# Fitting a nanobody to a ribosomal subunit interface protein

Let's begin with an arginine. It sits on a strand of our target, a ribosomal subunit interface protein from the Parcubacteria group, and it offers a binder a positive charge, a long side chain to lean against and a backbone free to hydrogen-bond.

Here is the target: MRIEIKGTELVVTPALKEYIEKKFQPISRFVKRNEEQEGEKVLFVEVAKTTKHHRKGPIFYAEATLRLAKNILRAESVSSDLKSAIDQLKGVFKREVLRYKEKTDTRKKR

And here is the starting nanobody: QVQLVESGGGSVQAGGSLRLSCAASGTISRITRYGWFRQAPGKEREGVAALRKLTGFPYYADSVKGRFTVSLDNAKNTVYLQMNSLKPEDTALYYCAAEVRSDSSSYSYTVEIYWGQGTQVTVSA

Computed backbone of the complex, before any changes:
């Protein structure tokens, strides 16, 4: 599984890239079957900063998207702290991948 | 679950302007993104512009950047495409699309895509 990272209104430093990759790379084990059947998968991670709410300071947005042959899996997170947005995103996205894997494995057991 | 109705298409001369509208109805609270797509005769459908509902951040294809502007009126649940400096190559059937999350209470979901019927834009030389 390859990880592609985009920053919007914020710079993706090498340290931030490494942090995101370390957080999300373990999820690759849950999509091995899809990669065997459908080819290499790409996890798209976007991190963004907004200043629309000056009174409350910046809000950080993080998003993960995984395109499978028949489905698009997505998770989102917002926080006042970028690291927290990424950590929450990983937890939520891992849960979605595991739910998808369980549903797919149940279909094959039929 | 989501219905999209486009309007505002028509014929203009090159250099002219048009504004497309897309009114959304149904389970609009689950819409996460709006997109504008176009398809010219004999060509594949291509993405033109998109807007994230949560952040308001736009996306534009290189071919329209600087000429087209996407916007959302949340009160009317209507997304707009302002098209300026129109060229004959902009002639196409324009579609509104919405990405809809499968669960209104979740930050993790599968994505469903809903399409409008399309509105014709014709730009004469």
């Amino acid at each position: 599984m390859r990880i592609e990272i985009k920053g919007t209104e914020l710079v993706v430093t090498p340290a931030l890239k490494e942090y995101i990759e370390k957080k999300f790379q373990p999820i690759s084990r849950f999509v091995k079957r899809n990669e065997e059947q459908e080819g290499e998968k790409v996890l798209f991670v976007e991190v963004a900063k907004t200043t629309k709410h000056h009174r409350k300071g910046p809000i950080f947005y993080a998003e993960a998207t995984l395109r499978l042959a028949k489905n698009i899996l997505r998770a989102e997170s917002v926080s006042s702290d970028l690291k927290s947005a990424i950590d929450q995103l990983k937890g939520v996205f891992k849960r979605e991948v595991l739910r998808y894997k369980e549903k797919t494995d149940t279909r094959k057991k039929r | 679950q989501v219905q999209l109705v486009e309007s505002g298409g028509g014929s203009v001369q090159a250099g002219g302007s048009l504004r497309l509208s897309c009114a959304a109805s149904g389970t609009i609270s689950r819409i996460t993104r709006y997109g504008w797509f176009r398809q010219a005769p004999g060509k594949e459908r291509e993405g033109v512009a998109a807007l994230r509902k949560l952040t308001g951040f736009p996306y534009y294809a290189d071919s329209v950047k600087g000429r087209f502007t996407v916007s959302l009126d949340n009160a009317k649940n209507t997304v707009y495409l302002q098209m300026n400096s129109l060229k004959p190559e902009d002639t196409a059937l324009y579609y509104c699309a919405a990405e809809v999350r499968s669960d209104s209470s979740s930050y993790s979901y599968t994505v469903e895509i809903y399409w409008g019927q399309g509105t014709q834009v014709t730009v004469s030389a």

Every complex here is a computed model, and every outcome is a prediction drawn from such models, not a measurement. Numbering runs sequentially along each chain, without an antibody scheme.

Our arginine is Arg74. The binder's CDR3 pairs with the backbone of target Ile72, Arg74 and Glu76, while CDR1 and CDR2 reach toward target Glu46, Tyr61 and Glu63. Each trial changes the best design so far, which we call the parent sequence.

## Trial 1: R33D, L54T, E99Q

With R33D, L54T and E99Q, the design ranks far worse. It has no reliable pose, so we reason from the old contacts. Binder Arg33 forms a salt bridge with target Glu63, and binder Glu99 with target Arg74, while binder Leu54 is peripheral. An aspartate facing Glu63 is plausibly repelled, though we cannot separate the changes.

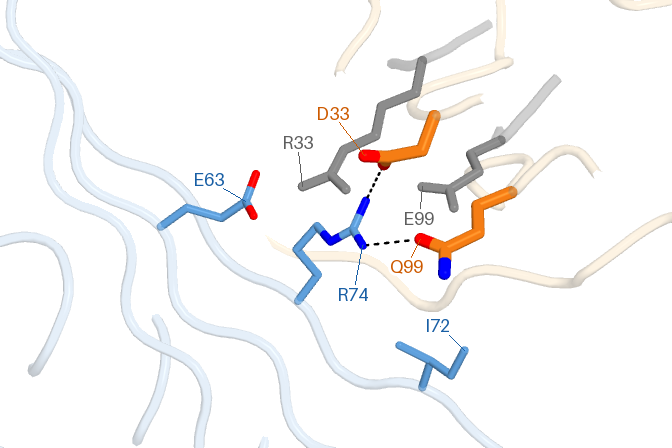
R33D and E99Q, with old side chains in gray, new ones in orange, and target Glu63, Ile72 and Arg74 in blue. Each close-up shows one of several predicted models, with close polar atoms joined by dashes; the text goes by what most predictions agree on, which may be fewer bonds.

## Trial 2: R52H, Y109D, V111F

R52H, Y109D and V111F together rank far worse, and the binder cannot be placed with confidence. Histidine, shorter and mostly neutral, is unlikely to keep binder Arg52's salt bridges to target Glu46 and Glu63. The other changes bring charge and bulk to the stretch paired with target Ile72 and Arg74.

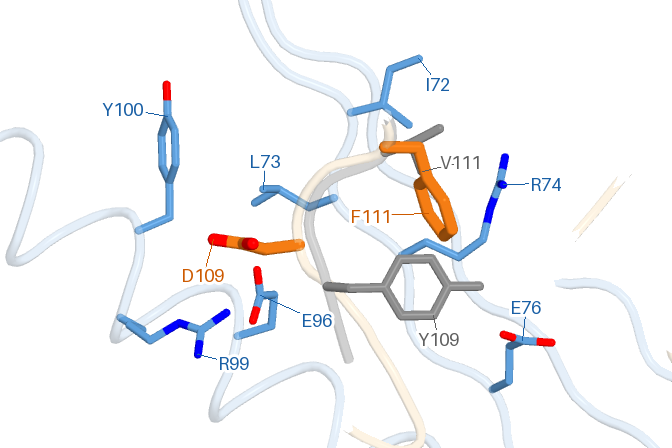
Y109D and V111F, laid onto the parent's pose near target Ile72, Arg74 and Glu76.

## Trial 3: V111E

V111E alone ranks far worse, again without a dependable pose. Binder Val111 rests against target Ile72 and Arg74. We might expect glutamate to suit the arginine, but the nonpolar contact seems to matter more.

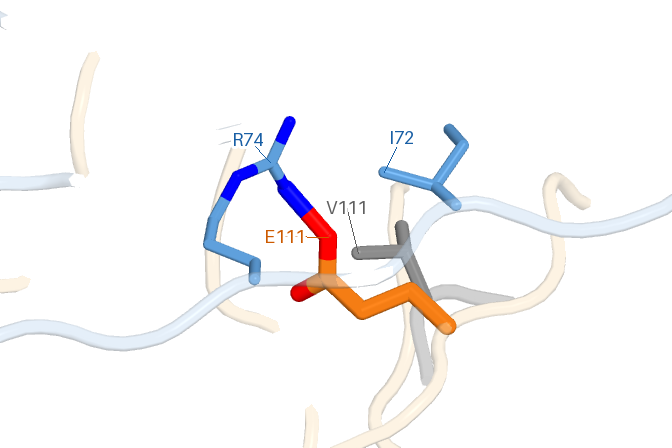
V111E beside target Ile72 and Arg74.

## Trial 4: R33W, R52Y

The pair R33W and R52Y ranks far worse and leaves the binder's placement uncertain. Both binder arginines face the acidic patch of target Glu46 and Glu63, where aromatic rings presumably cannot stand in for positive charge.

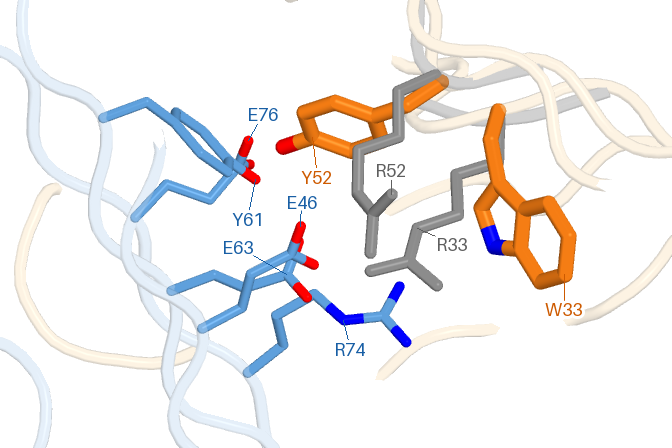
R33W and R52Y, overlaid on the parent's pose near target Glu46, Tyr61, Glu63 and Arg74.

## Trial 5: R101Y, Y107T, Y109G

Now take R101Y, Y107T and Y109G. This design ranks far better and becomes the parent sequence. Binder Arg101 has no steady partner, but Tyr101 lies against target Arg74 and hydrogen-bonds to Glu76, taking over much of binder Tyr109's role. The smaller Thr107 and Gly109 keep their backbone bonds to target Glu76 and Arg74. The strand pairing survives, then, with a tyrosine arriving from what may be a better position.

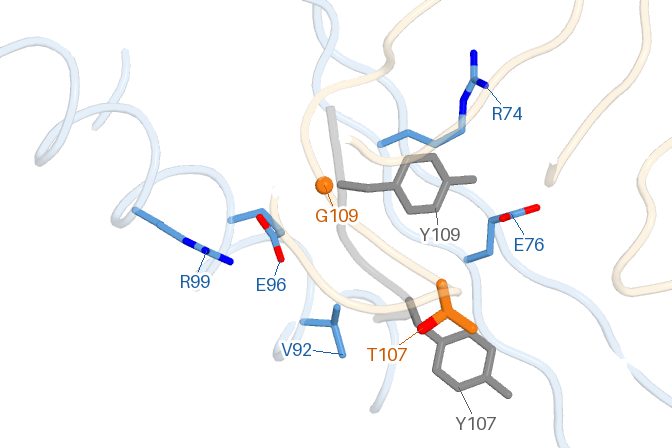
Y107T and Y109G with target Arg74, Glu76, Val92 and Glu96.

## Trial 6: F57L

F57L ranks better, and we carry it forward. In the parent sequence, binder Phe57 touches target Thr50; leucine keeps that contact and adds Tyr61. The smaller, branched side chain probably fits this surface more closely.

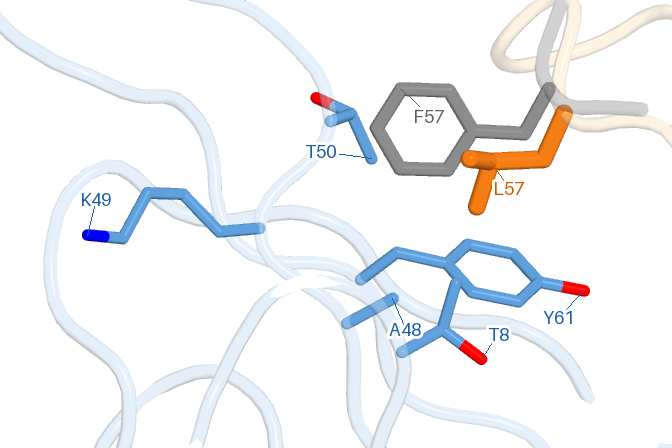
F57L near target Thr8, Ala48, Thr50 and Tyr61.

## Trial 7: T55M, Y101E, S108R

Combining T55M, Y101E and S108R gives a design that ranks far worse. Binder Met55 shifts from target Thr50 and Tyr61 toward His53, Ile59 and Val78. Binder Glu101 loses the tyrosine's contacts, and Arg108 trades a hydrogen bond with target Glu96 for likely repulsion from target Arg99. Binder Thr107's backbone bond also disappears, suggesting a loosened strand pairing.

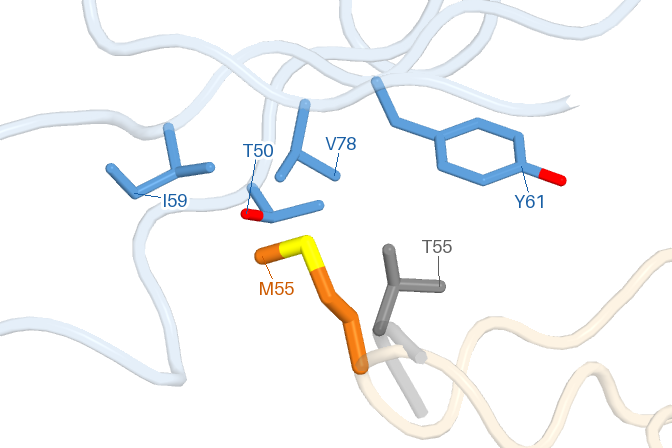
T55M among target Thr50, Ile59, Tyr61 and Val78.

## Trial 8: R52S, S104V, S108P

R52S, S104V and S108P rank far worse, and no trustworthy pose emerges. The changes remove binder Arg52's charge and the serine hydroxyls near target Glu96 and Arg99. Proline may also distort the paired CDR3 backbone.

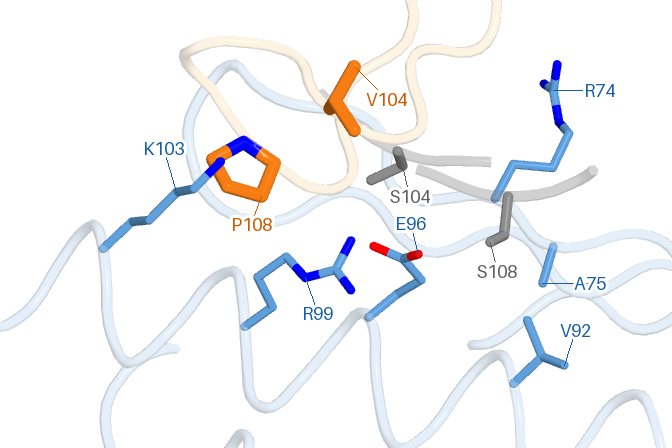
S104V and S108P, placed on the parent's pose near target Ala75, Glu96 and Arg99.

## Trial 9: R52T, Y101R, S104D

The variant with R52T, Y101R and S104D ranks far worse. Binder Thr52 only grazes target Tyr61, and the salt bridges from this position are gone. Neither Arg101 nor Asp104 finds a steady partner, so the binder loses contacts in both CDR2 and CDR3.

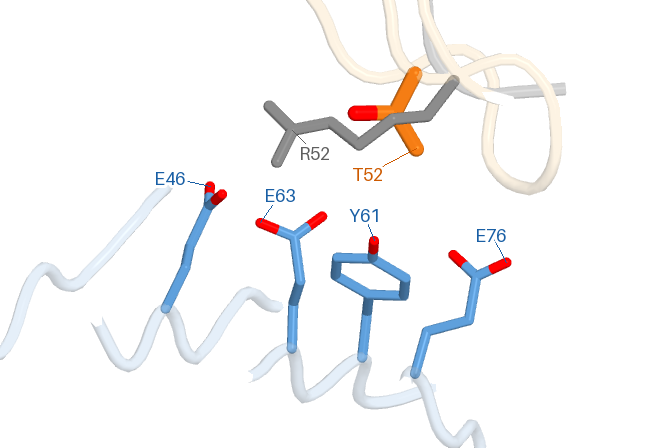
R52T facing target Glu46, Tyr61 and Glu63.

## Trial 10: R52T, T55V, Y101R

Next come R52T, T55V and Y101R, which rank far worse. Binder Val55 keeps threonine's contacts, and Arg101 now forms a salt bridge with target Glu76. That apparently cannot make up for losing the binder's Arg52 bridges and Tyr101 ring.

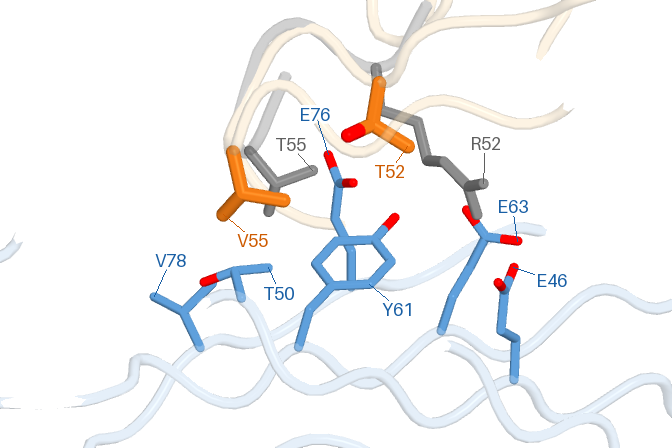
R52T and T55V with target Glu46, Thr50, Tyr61 and Glu63.

## Trial 11: V111G

On its own, V111G ranks far worse. The backbone bond to target Ile72 remains, but the side-chain packing against Ile72 and Arg74 vanishes. Taken with V111E, this suggests that the position needs a nonpolar side chain as well as backbone pairing.

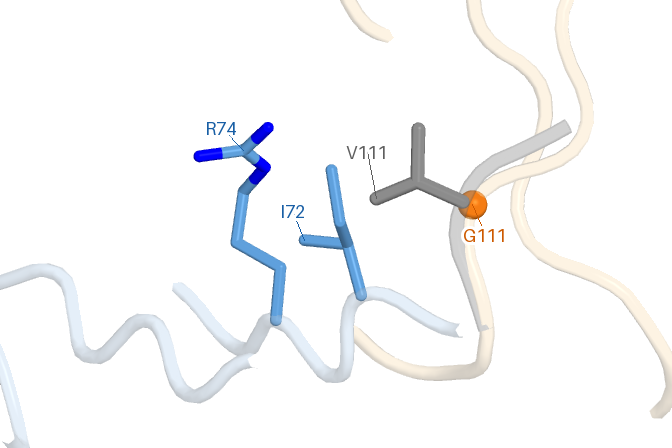
V111G next to target Ile72 and Arg74.

## Trial 12: G109Y

The reversion G109Y ranks worse. The restored tyrosine leans on target Arg74, while binder Tyr101 loses its contacts with Arg74 and Glu76. The rings appear to compete, so glycine probably helps by leaving room for Tyr101.

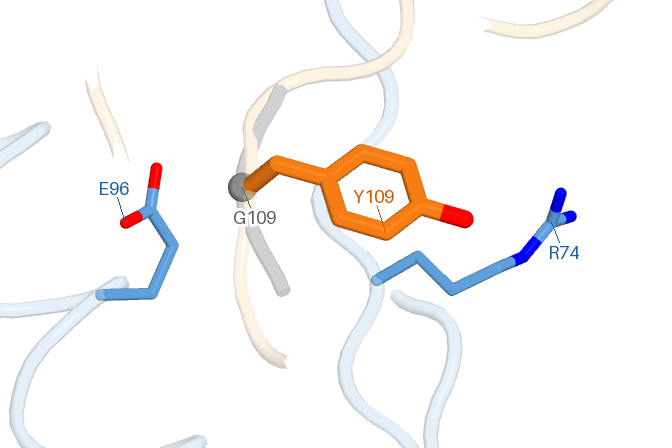
G109Y near target Arg74 and Glu96.

## Trial 13: R33K, S108M

With R33K and S108M, the binder ranks worse. Its Lys33 still bridges to target Glu63, but loses the bridge to Glu76 and the packing against Arg74. Binder Met108 reaches target Val92 and gives up the hydrogen bond to Glu96. Either change could be responsible.

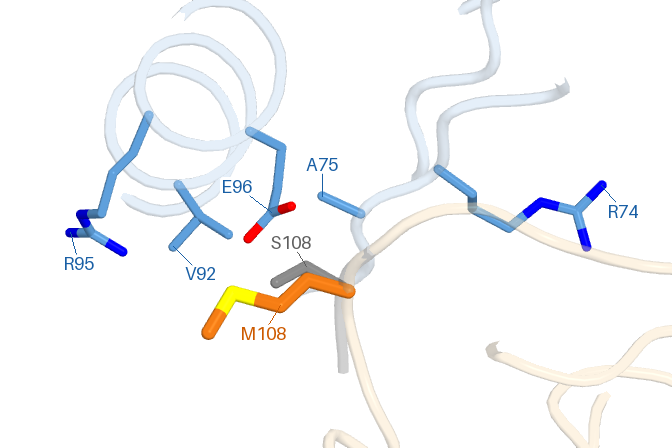
S108M among target Ala75, Val92 and Glu96.

## Trial 14: Y59V, Y101H, V111I

Y59V, Y101H and V111I rank far worse as a group. Binder position 59 stays marginal, and Ile111 keeps valine's contacts. The visible loss is at binder His101, which only brushes target Arg74 and makes no bond to Glu76. That makes it a suspect, though the trial does not isolate it.

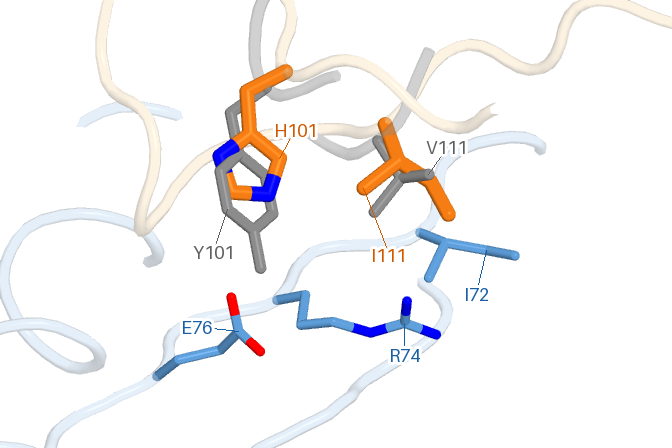
Y101H and V111I along target Ile72, Arg74 and Glu76.

## Trial 15: S104D, T110E

S104D with T110E ranks about the same, so the parent sequence stays. Binder Asp104 loses the hydrogen bonds to target Glu96 and Arg99. Binder Glu110 bonds to target Asn71, touches Leu73 and bridges to Lys103, but binder Asp103 loses its own bridge to that lysine. Gains and losses may cancel.

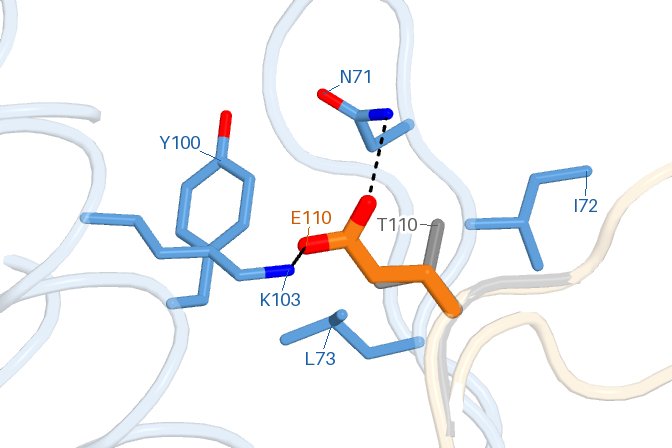
T110E near target Asn71, Leu73 and Lys103.

## Trial 16: R52I, Y101H, S104D

The set R52I, Y101H and S104D ranks far worse. Binder Ile52 still touches target Tyr61 but cannot form salt bridges, while His101 and Asp104 lose their predecessors' hydrogen bonds. Packing alone seems a poor substitute for these polar contacts.

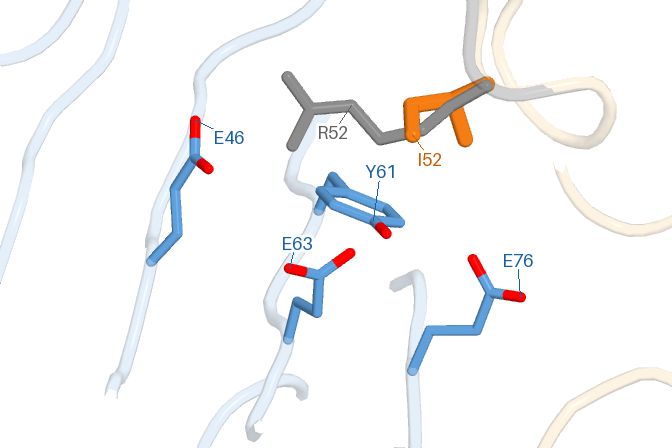
R52I opposite target Glu46, Tyr61 and Glu63.

## Trial 17: E99I, S104T

E99I and S104T leave the ranking about level and are not kept. Binder Ile99 gives up the salt bridge to target Arg74, and Thr104 the bonds to target Glu96 and Arg99. With nothing visibly replacing them, we can infer that those contacts contribute little.

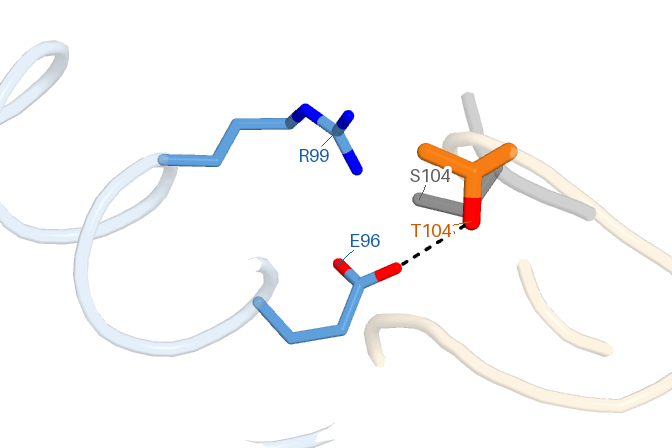
S104T beside target Glu96 and Arg99.

## Trial 18: T32S, T55V

With T32S and T55V, the design ranks better and becomes the parent sequence. Where binder Thr32 hardly reaches target Glu76, Ser32 hydrogen-bonds to both Arg74 and Glu76, although binder Arg33 loses its packing and salt bridge there. Binder Val55 stays against target Thr50 and Tyr61, and Leu57 gains target Thr8. The new hydrogen bonds may explain the gain, but valine may contribute too.

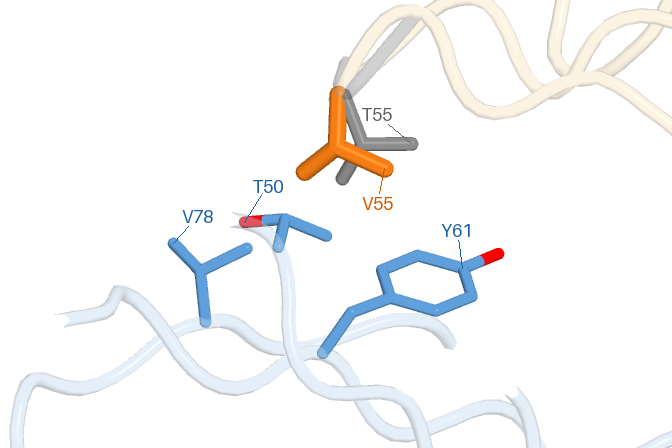
T55V with target Thr50, Tyr61 and Val78.

## T32S, T55V, F57L, R101Y, Y107T and Y109G together

The best design overall carries these changes and ranks far better than the start, with a confidently predicted interface.

Here is its sequence: QVQLVESGGGSVQAGGSLRLSCAASGTISRISRYGWFRQAPGKEREGVAALRKLVGLPYYADSVKGRFTVSLDNAKNTVYLQMNSLKPEDTALYYCAAEVYSDSSSTSGTVEIYWGQGTQVTVSA

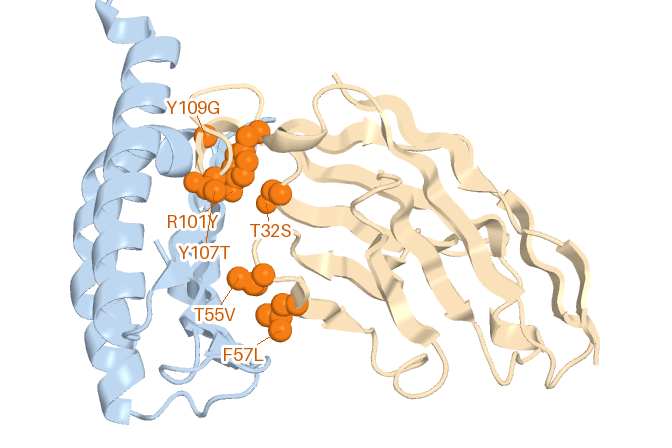
The final complex, with the target pale blue, the binder pale orange and the side chains that differ from the start as orange spheres.

So what does this target want? The predictions favor a CDR3 whose positions 107, 109 and 111 pair with the backbone of target Glu76, Arg74 and Ile72. They favor valine at binder 111 against Ile72, tyrosine at 101 across Arg74 and Glu76, and glycine at 109 to make room for it.

Around that core, the best models keep binder arginines at 33 and 52 facing target Glu63 and Glu46, hydrogen-bonding serines at 32 and 108, and modest nonpolar side chains at 55 and 57. Binder positions 99, 104 and 110 appear more tolerant.

The predictions argue against glutamate or glycine at 111 and a competing ring at 109. On the evidence of combined changes, they also argue against removing the binder's positive charges at 33 and 52 or replacing its Tyr101.